Target, a HIT family protein from Castellaniella (the sequence may be one domain of it): MTTASSRPTTAGQPDCPLCDKQLENTLWESPQLRIIHVPDTPFIGYVRLVWRAHVAEMSDLSAPEQQTLMHLVFQVEALQRQLLHPDKINVASLGNQVAHVHWHVIPRWRTDPCFPDAIWAPSKQTPEHQAAWQSHTDALQPRVHALHEAIRQIPH
Starting design, an 85-residue minibinder: MNDNIHEVKIRRAGSKDQILYIQNGNGMFAAGVMVKLKKISDDKFKVKIYYDIDALTPAVTVILEKNKEYEVRLSNGTILIIKVE

HIT proteins are named for a histidine triad, a motif in their nucleotide-binding pocket. The starting design lay across several target loops, a strand pair and a helix. Its N-terminal segment and Y21 and Q23 met the target's helix around Q130, A131 and Q134. N26, G27 and M28, on a binder strand, faced the target's loop at D40, T41 and P42, with M28 also reaching P113 and S123. The binder loop from D52 to L56 met the target's R48, Q97, V98, H102 and W120, and its P17. Everything here, poses and binding outcomes alike, was predicted by computer; nothing was measured.

The first mutant carried G27Y. G27 sat on the strand facing the target's D40 and paired with it backbone to backbone. By the model, the mutant was about as likely to bind as the starting design, which stayed the baseline. Y27 hydrogen-bonded to the target's T41 and packed against T41, P42 and F43, but the backbone pairing with D40 was no longer seen and N26 lost its packing there. The gains and losses may have offset each other.

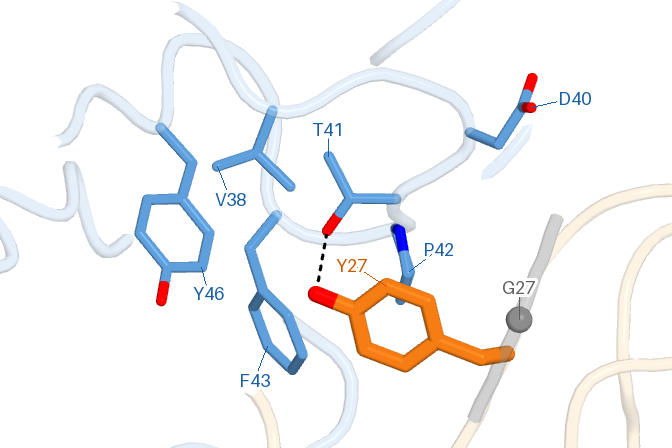
Close-up of G27Y, with the old side chain in gray, the new one in orange and the target's V38, D40, T41, P42, F43 and Y46 in blue. These views use one predicted model apiece and draw its polar contacts as dashes; some don't hold up in repeat predictions, and the text doesn't count them.

The next mutant combined N26M and M28L on the same strand. N26 packed on the target's D40, T41 and P42, and its side chain hydrogen-bonded to the backbone of T41; M28 packed on P42, P113 and S123. The pair outperformed the baseline in silico and became the new baseline. M26 kept the packing without the hydrogen bond, while L28 kept its contacts and added F43. More nonpolar surface against P42 and F43 probably helped, though the two substitutions were not separated.

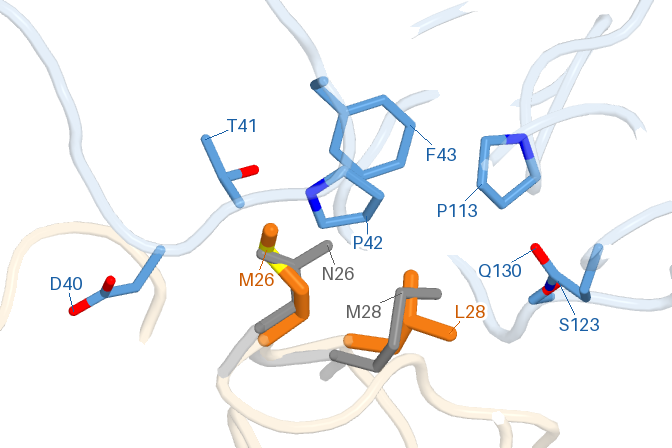
Close-up of N26M and M28L, with the target's D40, T41, P42, F43, P113, S123 and Q130.

Q23R and D52I were then tried together. Q23 packed on the target's helix at Q134, and D52, in the loop, packed on Q97. This mutant was far less likely to bind, by the model, so the baseline stood. The predicted complex was too uncertain to read contacts from, which leaves neither the cause nor the responsible substitution clear.

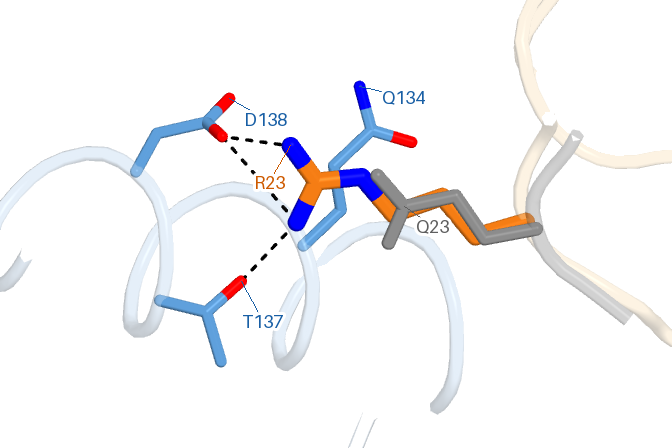
Close-up of Q23R, with the target's Q134, T137 and D138.

N4E changed a residue in the N-terminal loop, where N4 packed against the target's Q134. The mutant underperformed the baseline in silico and was not kept. E4 made no lasting contact with the target. D3 picked up a hydrogen bond to Q134, but N2 lost its own, and M1 came away from P127. The longer, charged side chain probably suited this spot less well than the small neutral amide.

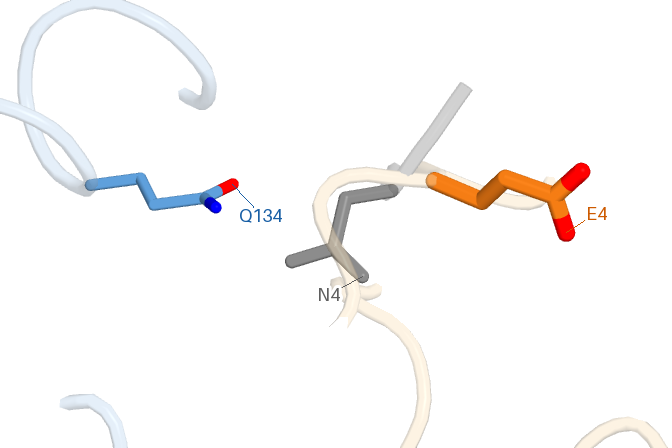
Close-up of N4E, with the target's Q134.

N2S and I53F came as a pair. N2 hydrogen-bonded to the target's Q134. I53, in the loop at the other end of the interface, packed on I119 and W120, and its backbone hydrogen-bonded to R48. The double mutant was more likely to bind, by the model, and became the baseline. S2 had almost no contact left with Q134, whereas F53 kept the backbone bond and both old neighbors and added the target's L94 and H104. The larger aromatic ring probably accounts for the added packing, but the score of the pair cannot be assigned to either substitution.

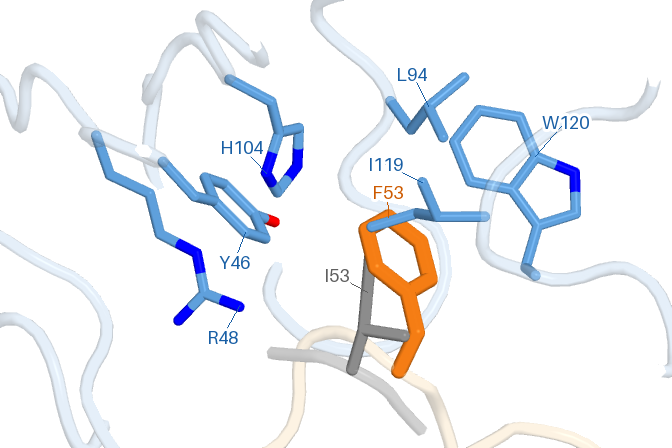
Close-up of I53F, with the target's Y46, R48, L94, H104, I119 and W120.

M26G removed the side chain that packed on the target's D40, T41 and P42. The mutant was far less likely to bind, by the model, and the baseline was unchanged. G26 only grazed D40 and P42. Nearby, G27 lost its backbone pairing with D40, L28 its contact with P42, and Q18 its contact with P122. Glycine offers no side chain to pack and makes a strand more flexible, and either could explain the drop.

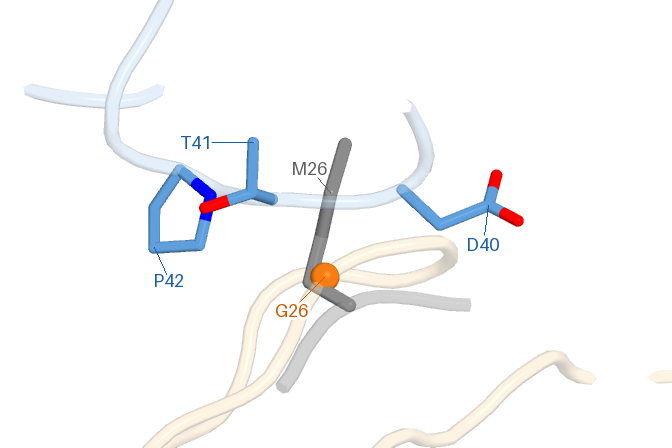
Close-up of M26G, with the target's D40, T41 and P42.

Q18N and L56M were both modest changes. Q18 packed on the target's P122, and L56, in the loop, packed on P17 and L18. The mutant came out level with the baseline in silico, so neither substitution was carried forward. M56 held the same two neighbors, as one nonpolar side chain replacing another might. The shorter N18 scarcely reached P122, and L28 lost its contact with P42, with no visible cost to the prediction.

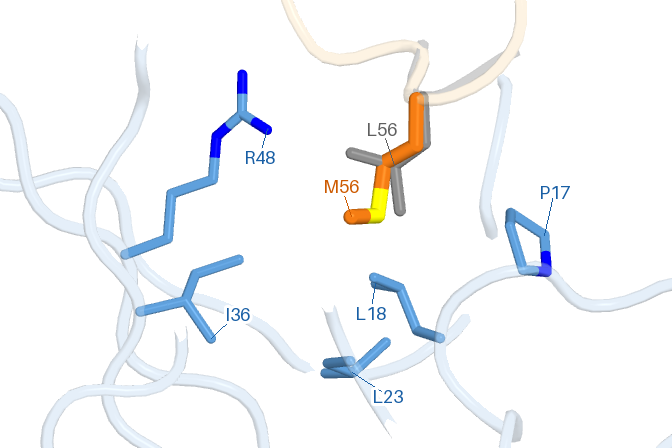
Close-up of L56M, with the target's P17, L18, L23, I36 and R48.

D54N tested the loop acid on its own. D54 formed a salt bridge with the target's R48, hydrogen-bonded to H102, and packed on H102 and H104. The mutant fell far below the baseline in silico and was dropped. N54 kept the hydrogen bond and the packing on both histidines, but not the salt bridge. Asparagine is close to aspartate in size and lacks its negative charge, so the lost charge is the likely reason.

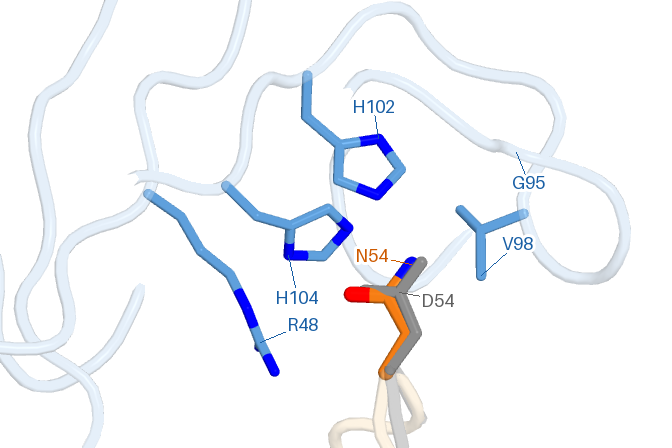
Close-up of D54N, with the target's R48, G95, V98, H102 and H104.

I5K and M26K put lysine at two nonpolar positions. I5 packed on the target's helix at Q130 and A131, and M26 on the loop at D40, T41 and P42. By the model, this mutant was far less likely to bind, and the baseline stayed. No reliable pose came out of the prediction. Swapping two nonpolar side chains for charged ones plausibly weakened the packing, even with the acidic D40 near position 26, but the two effects cannot be told apart.

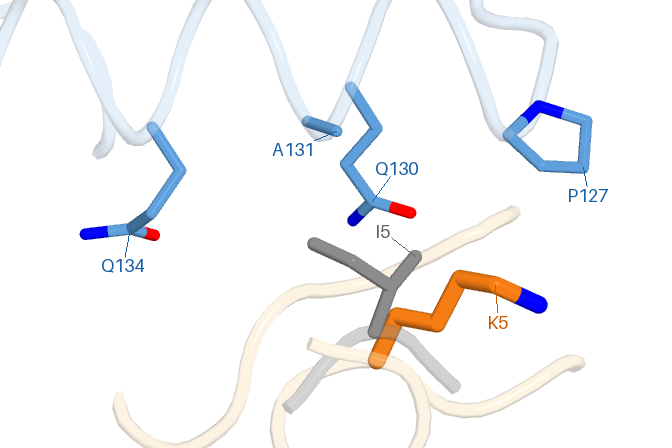
Close-up of I5K, with the target's P127, Q130, A131 and Q134.

I5V trimmed the side chain on the target's Q130 and A131, while D54E lengthened the acid that bridged to R48 and contacted H102 and H104. Together they underperformed the baseline in silico, and neither was kept. V5 still packed on Q130 but not on A131, and Y21 lost its backbone hydrogen bond to Q130. E54 hydrogen-bonded to H102, H104 and the backbone of G95, yet its salt bridge with R48 was gone. The charge was still there, so its placement may matter too; the smaller V5 may also have contributed.

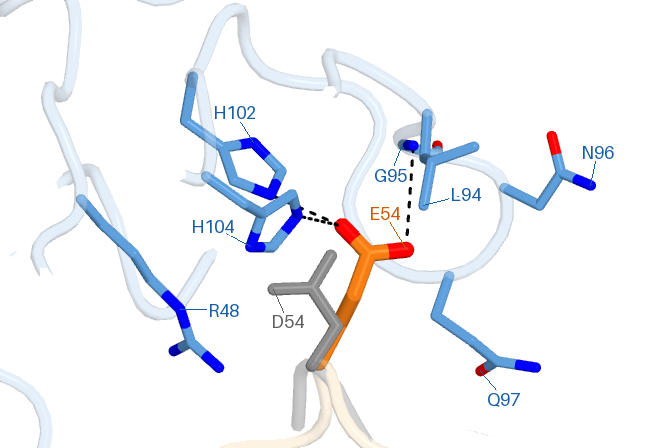
Close-up of D54E, with the target's R48, L94, G95, N96, Q97, H102 and H104.

G27D was paired with Y51W. G27 made its backbone pairing with the target's D40, and Y51, in the loop, had no lasting contact with the target. The mutant was less likely to bind, by the model, and the baseline held. D27 made only fleeting contact with D40, T41 and P42, and the backbone pairing disappeared; W51 just brushed Q97. Two acids facing each other, D27 and the target's D40, would be expected to repel, though Y51W was not tested apart.

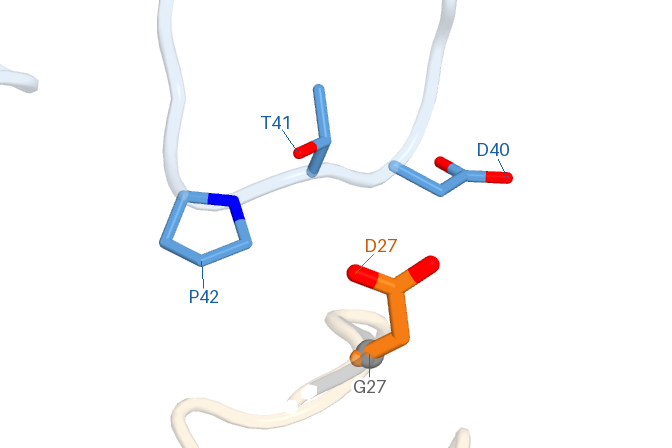
Close-up of G27D, with the target's D40, T41 and P42.

L28I was a change of shape alone. L28 packed on the target's P42, F43, P113 and S123. The mutant was far less likely to bind, by the model, and was not carried forward. I28 kept P113 and S123 but lost P42 and F43, and Q18 lost P122. Isoleucine is as nonpolar as leucine but branches closer to the backbone, so a poorer fit is the likely reason; the lost contacts alone do not explain so large a drop.

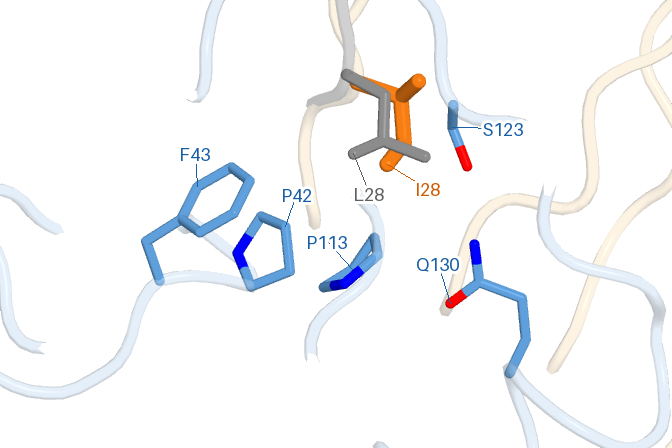
Close-up of L28I, with the target's P42, F43, P113, S123 and Q130.

G27R and D54Y were introduced together. G27 paired through its backbone with the target's D40, and D54 held the salt bridge with R48 and its contacts with H102 and H104. This mutant fell far short of the baseline in silico and was discarded. R27 kept the backbone pairing but added no side-chain contact. Y54 hydrogen-bonded to H102 and H104 and packed widely, on P17, R48 and V98 as well as both histidines, while L28 lost F43, P113 and S123. Loss of the acid's charge near R48 may have outweighed the new packing, although G27R could share the blame.

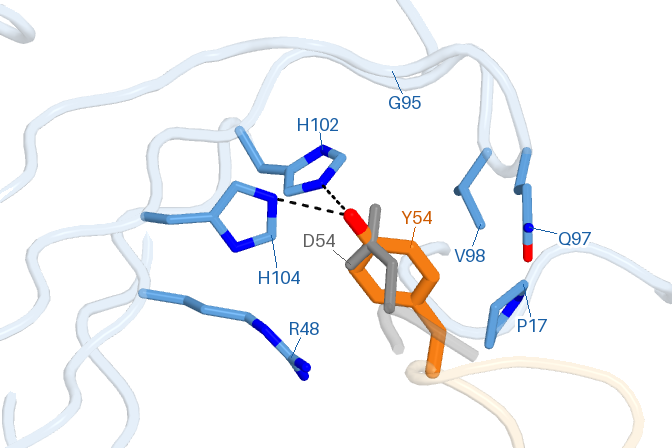
Close-up of D54Y, with the target's P17, R48, G95, Q97, V98, H102 and H104.

L28D and F53I changed two nonpolar contacts at once. L28 packed on the target's P42, F43, P113 and S123, and F53 on L94, H104, I119 and W120. The mutant was far less likely to bind, by the model, leaving the baseline in place. The pose was too unsure to show what replaced those contacts. A charged aspartate among nonpolar neighbors is a plausible cause, but the smaller I53 was changed at the same time.

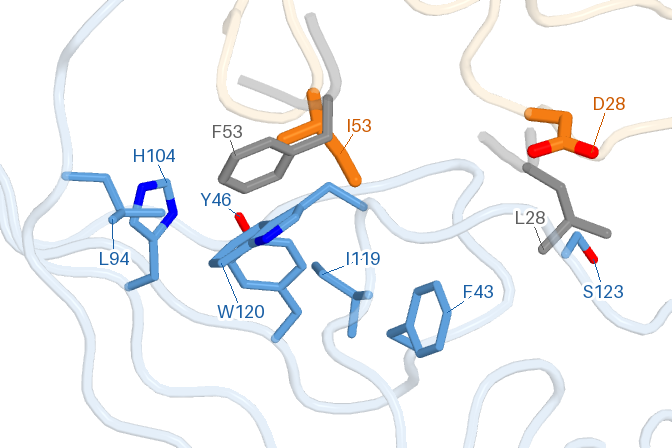
Close-up of L28D and F53I, with the target's F43, Y46, L94, H104, I119, W120 and S123.

G27Y was tried again, now alongside M26, L28, S2 and F53. G27 still contributed only its backbone pairing with the target's D40. This time the mutant outperformed the baseline in silico and replaced it. Y27 packed on D40, T41, P42 and F43 and hydrogen-bonded to T41, while L28 gave up P42 and F43, and D54 its packing on H104. A large aromatic side chain that can also hydrogen-bond suits this mixed patch. Why it helped here and not in the starting design is not clear from the contacts.

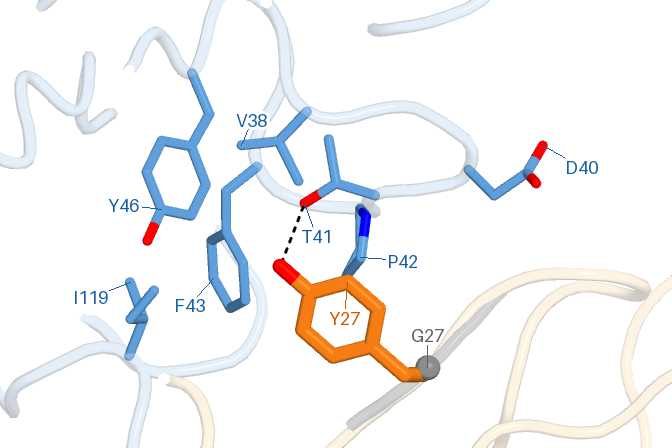
Close-up of G27Y in the later baseline, with the target's V38, D40, T41, P42, F43, Y46 and I119.

D52T replaced a loop acid that packed on the target's Q97. The mutant matched the baseline in silico, and the baseline was retained. T52 packed on Q97 just as D52 had, so the charge at this position appears to matter little.

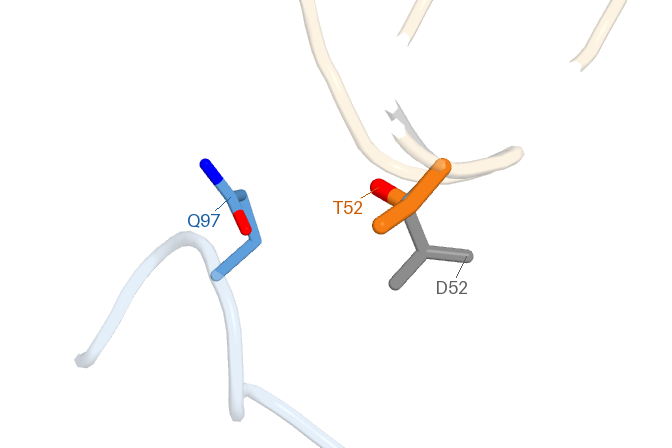
Close-up of D52T, with the target's Q97.

The best design overall was therefore the G27Y mutant from the second attempt, which carried N2S, N26M, G27Y, M28L and I53F. By the model, it was far more likely to bind than the starting design.

Final design: MSDNIHEVKIRRAGSKDQILYIQNGMYLFAAGVMVKLKKISDDKFKVKIYYDFDALTPAVTVILEKNKEYEVRLSNGTILIIKVE

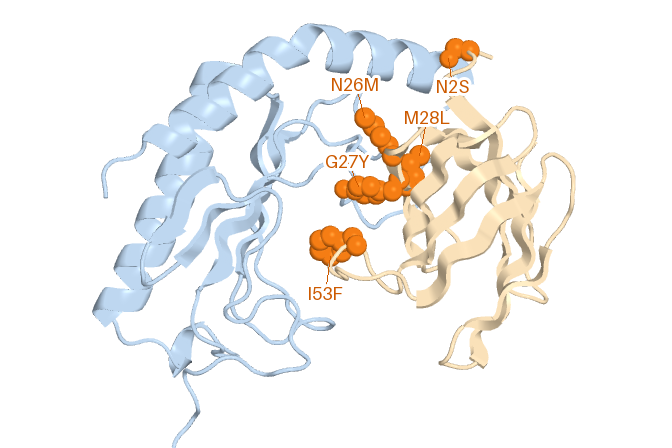
The whole final complex, with the target in pale blue, the binder in pale orange and the side chains that differ from the start as orange spheres.

For this target, the predictions favor a binder strand that lays nonpolar side chains on the loop at D40 to F43 and on nearby P113 and S123. Position 26 wants a long nonpolar side chain such as methionine; glycine was strongly disfavored, and lysine failed in a pair. Position 27 favors tyrosine, which packs and hydrogen-bonds to the target's T41, though its benefit appeared only in the later design; aspartate and arginine did poorly there, each alongside another substitution. Position 28 wants leucine, and even isoleucine was costly.

In the loop, phenylalanine at 53 reaches the target's L94, H104, I119 and W120, although its benefit was never separated from N2S. Position 54 wants aspartate. Removing its charge alone was very costly, and glutamate and tyrosine also lost in pairs. The salt bridge with R48 was not seen in the final pose, where D54 hydrogen-bonded to H102 and H104, so its exact role remains open.

Against the target's helix, asparagine at 4 is favored over glutamate, and isoleucine at 5 is the safer choice, since valine and lysine there appeared only in losing pairs. Positions 52 and 56 look more forgiving: threonine and methionine, respectively, left the prediction about level. What to avoid is charge in the nonpolar patches, loss of the acid at 54, and the assumption that more contacts mean a better binder: tyrosine at 54 touched more of the target, and its mutant still fell far behind.